The target was FliT from Shewanella, a flagellar biosynthesis chaperone for the protein FliD.

Target sequence: MKELNRVNEALSSSLLHLDEIDVNDETGDELVSDLQGLFGQRQKLLELLVADNEFDDREYLEQQLTLTQKYKLQASKVMRHRQNLLHSGKQSQRQINVYKTIDSNR

The binder was an antibody Fv with a heavy chain (HC) and a light chain (LC).

Starting sequences: VH: EVQLQESGPSLVKPSQTLSLTCSVTGDEVDKGQSSWIRKFPGNKLEYMGYIQKDGFTEYHPSLKSRISITRDTSKNQYYLQLNSVTTEDTATYYCARKLGFYWGQGTSVTVSS VL: DIVLTQSPATLSVTPGDSVSLSCRASQSVYIMLHWYQQKSHESPRLLIKYTGHRHSGIPSRFSGSGSGTDFTLSINSVETEDFGMYFCQQLLSEEFTFGGGTKLEIK

The predicted pose of the binder on its target:
């Protein structure tokens, strides 16, 4: 439980930081990588907890289900927003590069 | 360019409420995390609390009973209210945004009779 | 509650020296650690974000390293403008705790 609670806190913090950081800031890539690892670690810890025959705190497990849905929704929103901003920037640069290529090949 | 400017009284009497304003330019107050931090005599910094983009607030446990952080998007400002102040609340108060990326200049507040 | 312990409390050096400032967390804060400089009568200035990333406009003589519970701010060849207070801050938990600071002063 202590390790799962720490992973939850780190996951929540990573989502907050990603939502605040400029999409052009390279720390975003590190935080995305950390977030993916935290989701994996959290899933592993939950599977171990559910498989533990001596663990019987149903209320805690129900809280974890609620948190799973919350984190997934928050992550989807943050990642979708950041991807849209990055794709718009990359698209604009591609358009400029196409114009430059056409001029050069005249 | 994002700029933050604190404003409010420099002298407050004990038991009164300290009210400070942070005016934000170059960014929208509801598009990022907004916080208050204070520095005590002796160079100790304390993170007082924040308000998130969606309006959710979180406060330092020692302040929860007497602190409020709010905002007004039409004025592009956010606020600190600290009730029942004592001389131990004498500090320089800073507004800060985006998890420490932007800071105001600070405003000195003395709590004294 | 996460406690950040900075050491030393005071560091006296001559310009040109290279120094390291320590920040130790009572539990892992992952990479969620910032370093700030604060000179007299100024607001804090963000130096290093997320353990090791220099903030925009910060000279390359400043660097950060560490992870989890042990973090270091390094200043290679201290300049006269570098004297002042240095704070670490954890941004993992909602308390967003600061360390007690290290005063960097001229010898």
């Amino acid at each position: 439980m202590k390790e799962l609670n720490r992973v939850n806190e780190a996951l929540s913090s990573s989502l907050l930081h990603l939502d605040e950081i400029d999409v052009n800031d390279e720390t975003g890539d590190e935080l995305v990588s950390d977030l993916q690892g935290l989701f994996g670690q959290r899933q592993k810890l939950l599977e171990l907890l559910v498989a533990d025959n001596e663990f019987d705190d149903r209320e805690y497990l129900e809280q974890q289900l609620t948190l799973t849905q919350k984190y997934k929704l928050q992550a989807s929103k943050v990642m979708r927003h950041r991807q849209n901003l990055l794709h718009s920037g990359k698209q604009s640069q591609r358009q400029i590069n196409v114009y430059k290529t056409i001029d050069s090949n005249r | 360019e994002v700029q933050l400017q604190e404003s409010g009284p420099s002298l407050v009497k004990p038991s009164q409420t300290l009210s400070l304003t942070c005016s934000v330019t170059g960014d929208e107050v509801d598009k990022g995390q907004s916080s208050w931090i204070r520095k005590f005599p002796g160079n100790k910094l304390e993170y007082m609390g924040y308000i998130q983009k969606d309006g959710f607030t979180e406060y330092h446990p020692s302040l929860k009973s007497r602190i409020s952080i709010t905002r007004d998007t039409s004025k592009n400002q956010y606020y600190l209210q600290l009730n029942s102040v004592t001389t131990e609340d004498t500090a320089t108060y800073y507004c800060a945004r985006k998890l420490g990326f932007y800071w105001g200049q600070g405003t000195s507040v003395t709590v004294s009779s | 509650d996460i406690v950040l312990t900075q050491s030393p409390a005071t560091l006296s050096v001559t310009p040109g020296d290279s120094v390291s400032l320590s920040c130790r967390a009572s539990q892992s804060v992952y990479i969620m650690l910032h370093w700030y400089q604060q000179k007299s009568h100024e607001s804090p200035r963000l130096l290093i974000k997320y353990t090791g990333h220099r903030h925009s406009g910060i000279p390359s003589r400043f660097s950060g390293s560490g992870s989890g519970t042990d973090f270091t701010l390094s200043i290679n060849s201290v300049e006269t403008e570098d004297f002042g207070m240095y704070f670490c801050q954890q941004l993992l938990s909602e308390e967003f705790t600061f360390g007690g600071g290290t005063k960097l002063e001229i010898k």

The site was mostly helical, taking in target residues E9 to E20, a loop bearing I21 and D25, and a following stretch that included T27, E30 and L31. Numbering runs sequentially along each chain, and binder residues are marked HC or LC; all others belong to the target. Every structure and outcome here is an in silico prediction, with binding judged by a model's interface score. Each step was compared with the parent sequence, the best design up to that point.

## Step 1: LC L91N

LC L91, in CDR-L3, lay against H17 and hydrogen-bonded through its backbone to S13 and H17. With asparagine there, computed binding went up, and the variant became the parent sequence. LC N91 kept those contacts and added a side-chain hydrogen bond to H17. An amide of about leucine's size probably suited the polar imidazole ring.

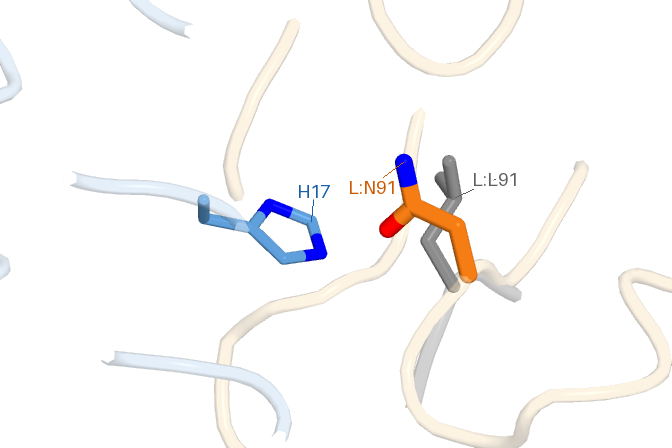
LC L91N beside target H17, with the old side chain in gray, the new one in orange and the target in blue. These views use one predicted model apiece and draw its polar contacts as dashes; some don't hold up in repeat predictions, and the text doesn't count them.

## Step 2: HC G32S and LC N91L

HC G32, in CDR-H1, only grazed E20, while LC N91 packed and hydrogen-bonded with H17. The pair ranked level with the parent sequence, which was retained. HC S32 remained marginal, and restoring leucine removed the side-chain bond to H17. Gains elsewhere, including a hydrogen bond from HC K98 to the E20 backbone, may have offset that loss.

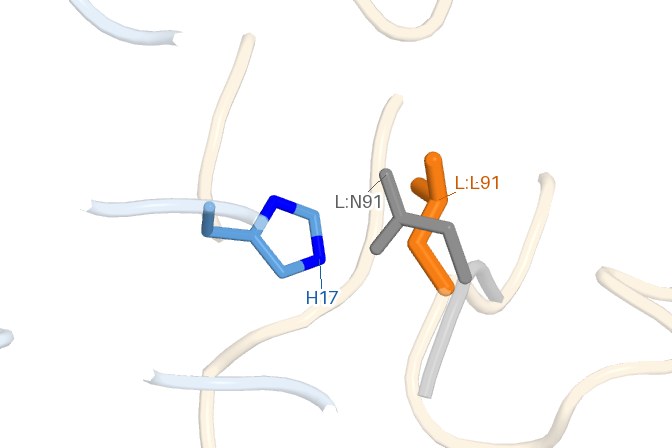
LC N91L beside target H17.

## Step 3: LC M32T and LC L92H

LC M32, in CDR-L1, rested on S13, S14 and H17. LC L92 touched A10 and made a backbone hydrogen bond to S13. The variant was inferior by the score and was dropped. LC H92 reproduced the leucine's contacts, but LC T32 reached only H17. Lost coverage of the helix was a plausible cause, although the two mutations were not separated.

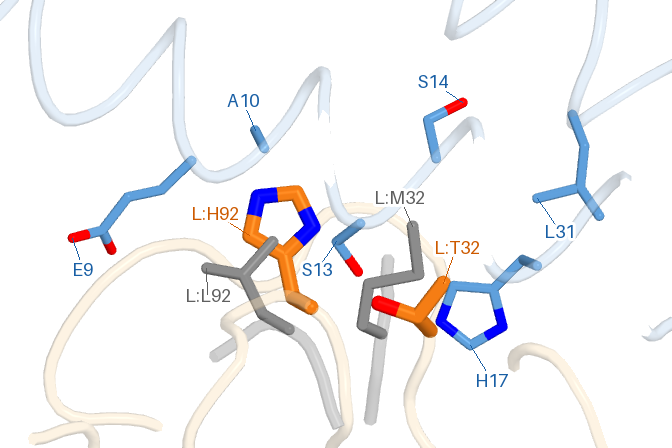
LC M32T and LC L92H with target E9, A10, S13, S14, H17 and L31.

## Step 4: LC Y30D and LC N91S

LC Y30, in CDR-L1, packed against A10 and L38, and LC N91 engaged S13 and H17. Computed binding fell sharply, so the parent sequence stayed. The complex could not be modelled reliably, leaving no new contacts to interpret. Shrinking two interface side chains together may have removed too much support.

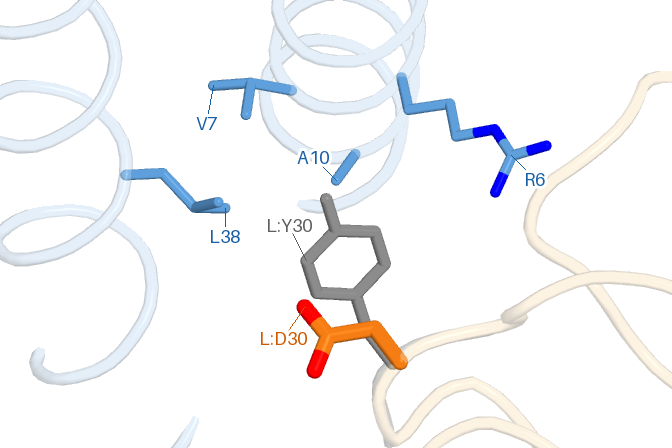
LC Y30D laid onto the parent's pose, with target R6, V7, A10 and L38.

## Step 5: HC Q33L and LC L92F

HC Q33, in CDR-H1, bonded to E20 through its backbone, while LC L92 met A10 and S13. Together these mutations were expected to enhance affinity, and both were carried forward. HC L33 preserved the backbone bond. LC F92 kept its own bond to S13 and spread across E9, A10 and S13. A broad ring could suit a helix face lined with such small residues as alanine and serine, but neither mutation was tested alone.

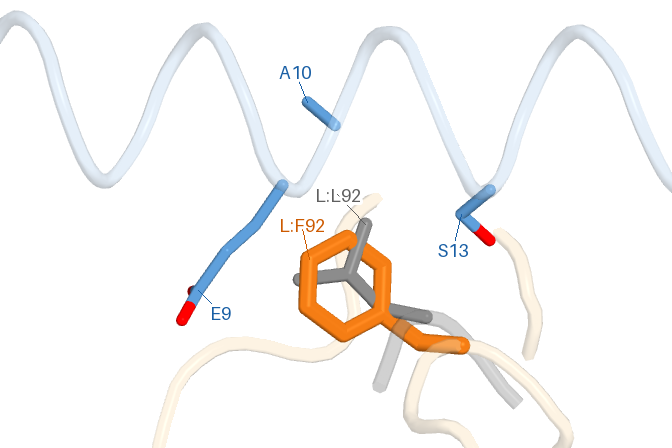
LC L92F with target E9, A10 and S13.

## Step 6: LC N91S

In the new parent sequence, LC N91 packed on H17 and hydrogen-bonded to it through both backbone and side chain. Serine ranked lower and was not kept. It maintained the hydrogen bonds but lost the packing, suggesting that this position needed enough bulk to lie against the ring as well as polarity.

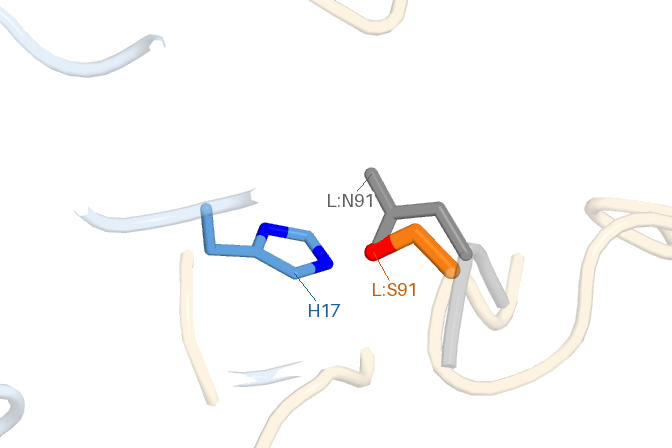
LC N91S beside target H17.

## Step 7: HC G32T and LC K49D

HC G32 sat at the fringe of E20, and LC K49, a framework residue, formed a salt bridge with D25. This variant was far inferior by the score and was discarded. No dependable binding arrangement emerged. Reversing the charge would replace attraction to D25 with repulsion, a likely explanation, though the threonine could also have contributed.

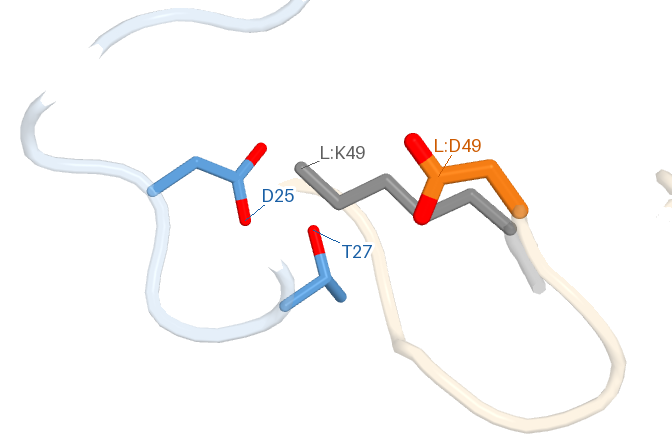
LC K49D laid onto the parent's pose, with target D25 and T27.

## Step 8: HC L99M and LC I31R

HC L99, in CDR-H3, lay on H17 and E20, while LC I31, in CDR-L1, lay on E30 and L31. Computed binding rose, making this the new parent sequence. HC M99 extended its reach to L16. LC R31 formed salt bridges with E30 and D34 while still touching L31, and nearby LC H53 gained a hydrogen bond to E26.

Arginine offers a charged tip for acids and a hydrocarbon stem for leucine, while flexible methionine can follow an uneven surface. Either or both could have produced the gain.

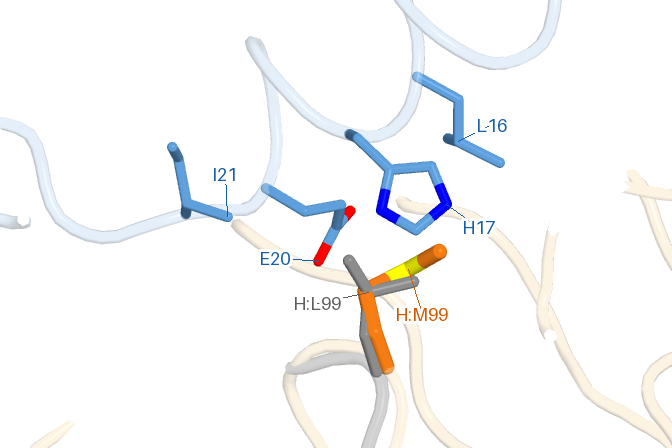
HC L99M with target L16, H17, E20 and I21.

## Step 9: HC G32S and LC F92E

HC G32 had little contact with E20, whereas LC F92 covered E9, A10 and S13. The combination was expected to reduce affinity and was set aside. HC S32 hydrogen-bonded to E20, and LC E92 added a hydrogen bond to S13, but the ring's packing was gone. That loss, perhaps with repulsion from E9, apparently outweighed the new bonds.

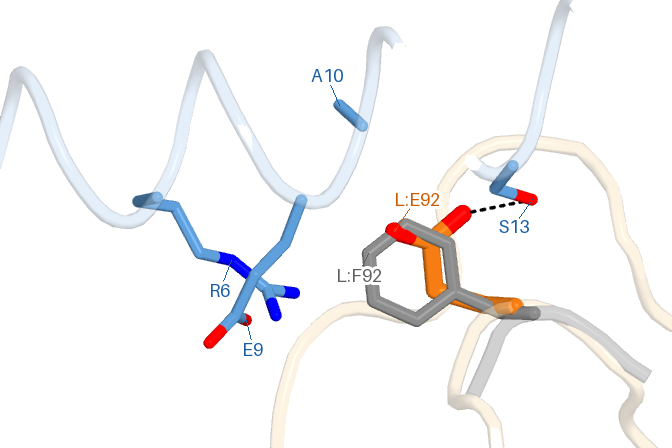
LC F92E with target R6, E9, A10 and S13.

## Step 10: HC Q52W and LC Y50H

HC Q52, in CDR-H2, brushed L16. LC Y50, in CDR-L2, hydrogen-bonded to H17 and nestled among H17, I21, T27 and L31. The variant ranked much lower, leaving the parent sequence in place. HC W52 did pack on L16, and LC H50 retained the bond to H17, but its smaller ring packed only on T27. Losing the hydrophobic contacts with I21 and L31 was the more evident liability of the pair.

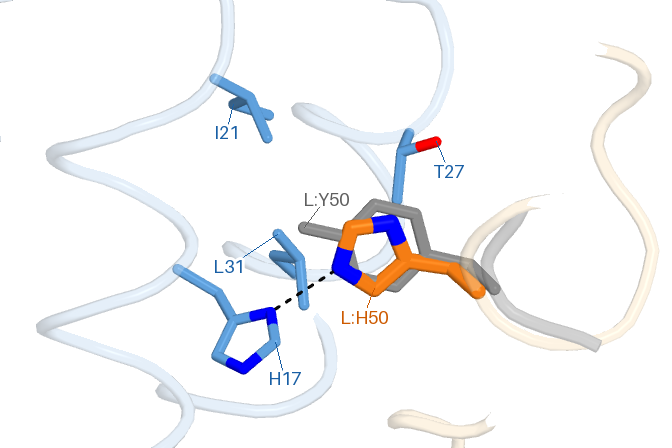
LC Y50H with target H17, I21, T27 and L31.

## Step 11: LC N91Y

LC N91 still directed its packing and hydrogen bonds at H17. With tyrosine, computed binding went down steeply, and the mutation was rejected. LC Y91 made only a backbone bond to S13. Its neighbours suffered too: LC M32 came off H17, and LC Y50 lost its hydrogen bond there. The large ring probably crowded a spot where several side chains had to fit together.

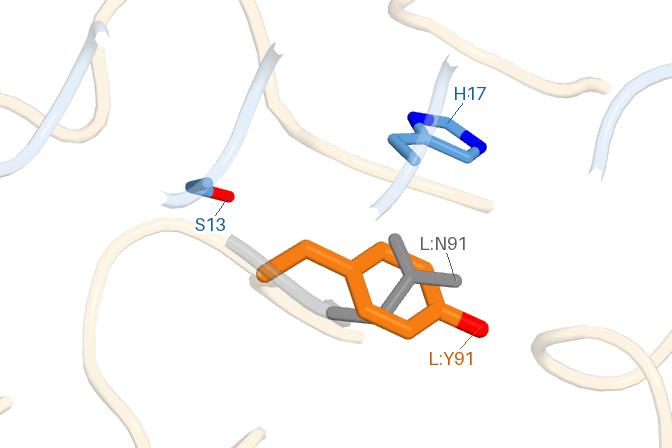
LC N91Y with target S13 and H17.

## Step 12: HC L33V and LC Y50N

HC L33 supplied a backbone bond to E20, and LC Y50 spanned H17, I21, T27 and L31. These mutations were expected to reduce affinity greatly, and neither was kept. The model could not place the antibody with confidence. Asparagine was probably too small and polar to stand in for the tyrosine, although an effect of valine could not be excluded.

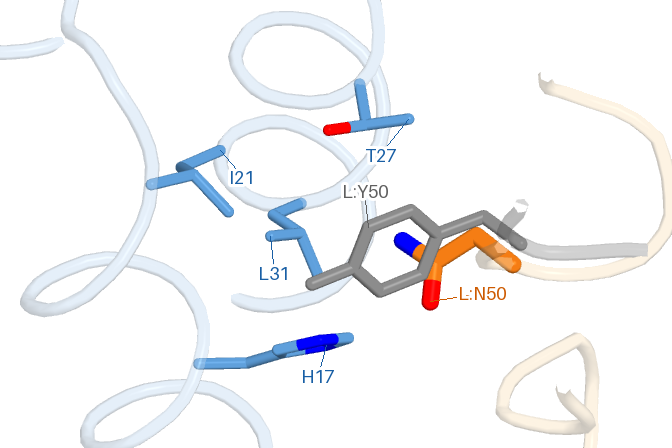
LC Y50N with target H17, I21, T27 and L31.

## Step 13: LC Y30H

LC Y30 now packed only against A10. Histidine left computed binding essentially unchanged, and the parent sequence kept its tyrosine. LC H30 scarcely reached A10, which suggested that this contact contributed little.

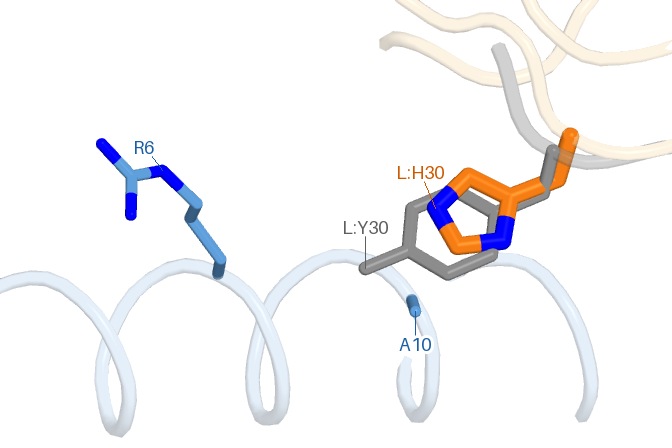
LC Y30H with target R6 and A10.

## Step 14: HC G32S

HC G32, at the edge of E20, was this time mutated alone. The variant ranked alongside the parent sequence and did not replace it. Serine remained just as peripheral. Its neutrality here pointed to LC F92E as the likelier source of the decline in step 9.

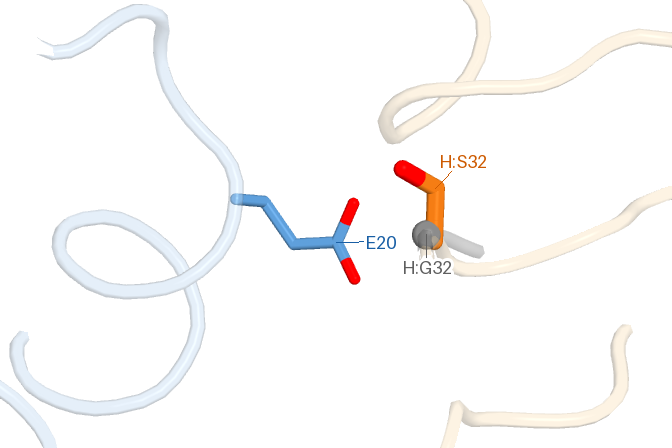
HC G32S beside target E20.

## Step 15: HC L33N and LC Y50T

HC L33 held E20 through its backbone, while LC Y50 bonded to H17 and filled the space by I21, T27 and L31. By the score, the result was markedly inferior, and it was dropped. HC N33 kept the backbone bond, but LC T50 touched only T27. Every replacement of this tyrosine had accompanied a large loss, implicating it strongly even though each came with a second mutation.

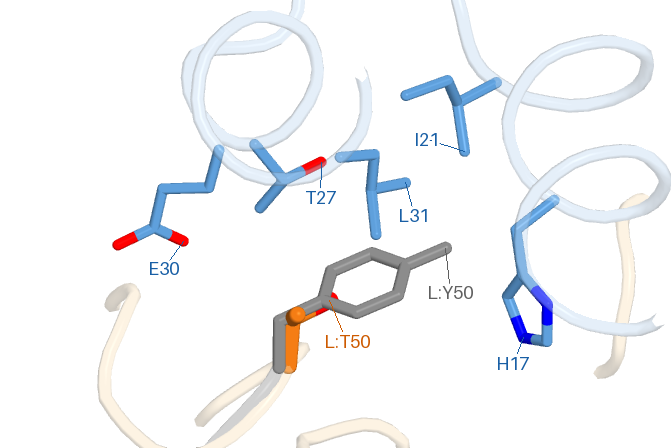
LC Y50T with target H17, I21, T27, E30 and L31.

## Step 16: LC Y30E

The ring of LC Y30 rested on A10. Glutamate was expected to leave affinity about the same, so the parent sequence stood. LC E30 exchanged that packing for a salt bridge with R6. Such a pairing at the rim may gain little over contact with water. The tolerance of an acid here also argued against blaming step 4 on charge alone.

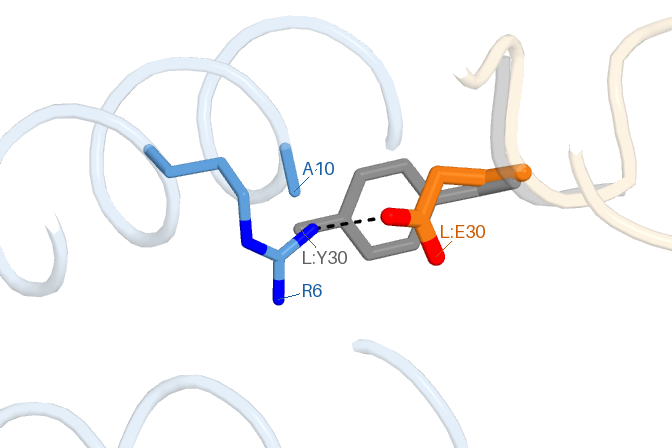
LC Y30E with target R6 and A10.

## Step 17: LC Y30F and LC M32D

LC Y30 contacted A10, and LC M32 lay across S14 and H17. Computed binding dropped substantially, and the variant was not adopted. LC F30 only skimmed D34 and L38. LC D32 stayed against H17 and hydrogen-bonded to S13 but lost S14, while LC R31 and LC H53 also lost contacts. Since LC position 30 had tolerated other changes, the likelier cause was a short, charged side chain where methionine had packed.

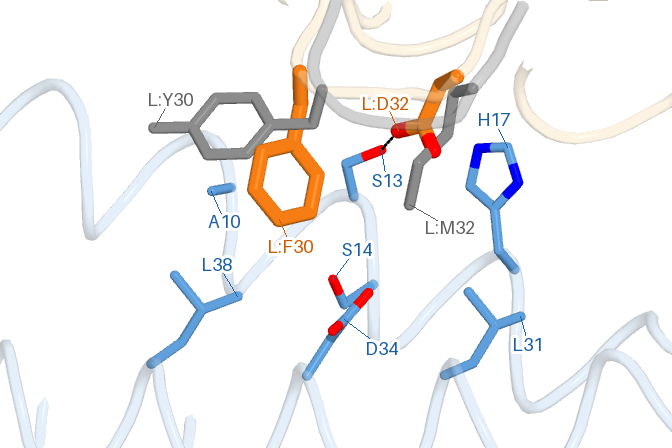
LC M32D and LC Y30F with target A10, S13, S14, H17, L31, D34 and L38.

## The final design and the target's preferences

The best design was the one from step 8, carrying HC Q33L and L99M with LC I31R, L91N and L92F. It ranked far higher than the start, with a confidently predicted interface.

Final sequences: VH: EVQLQESGPSLVKPSQTLSLTCSVTGDEVDKGLSSWIRKFPGNKLEYMGYIQKDGFTEYHPSLKSRISITRDTSKNQYYLQLNSVTTEDTATYYCARKMGFYWGQGTSVTVSS VL: DIVLTQSPATLSVTPGDSVSLSCRASQSVYRMLHWYQQKSHESPRLLIKYTGHRHSGIPSRFSGSGSGTDFTLSINSVETEDFGMYFCQQNFSEEFTFGGGTKLEIK

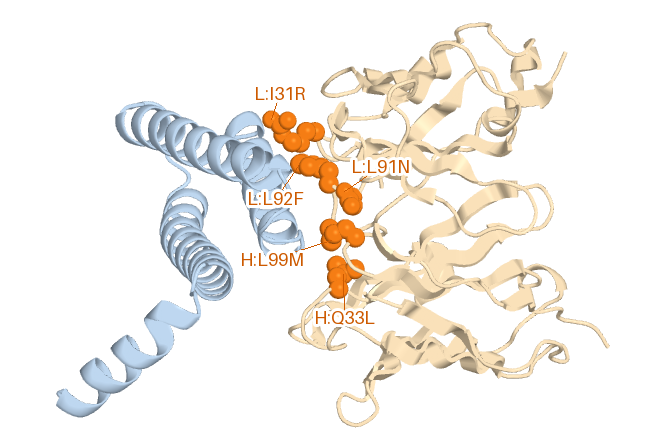
The whole final complex, with the target in pale blue, the binder in pale orange and side chains that differ from the start as orange spheres.

The predictions favored close, well-sized packing around H17. LC position 91 did best with asparagine, which both packed and hydrogen-bonded there. Tyrosine was preferred at LC 50, bridging H17 to I21, T27 and L31, and methionine at LC 32, covering S14 and H17. On either side, the best design placed an aromatic ring at LC 92 over E9, A10 and S13, and a flexible hydrophobic chain at HC 99 over L16, H17 and E20. Those two choices were supported only in combination with other mutations.

Around this core, the models favored positive charge facing the target's acids: LC R31 toward E30 and D34, LC K49 toward D25, and the unmutated HC K53 toward D19. HC 33 reached E20 through its backbone, so its side-chain needs were less clear. LC 30 accepted histidine or glutamate, and HC 32 serine, without predicted benefit.

The predictions argued against a tiny or bulky residue at LC 91, smaller side chains at LC 50 or LC 32, and acids at LC 32, 49 or 92. They also disfavored giving up broad packing for an extra hydrogen bond.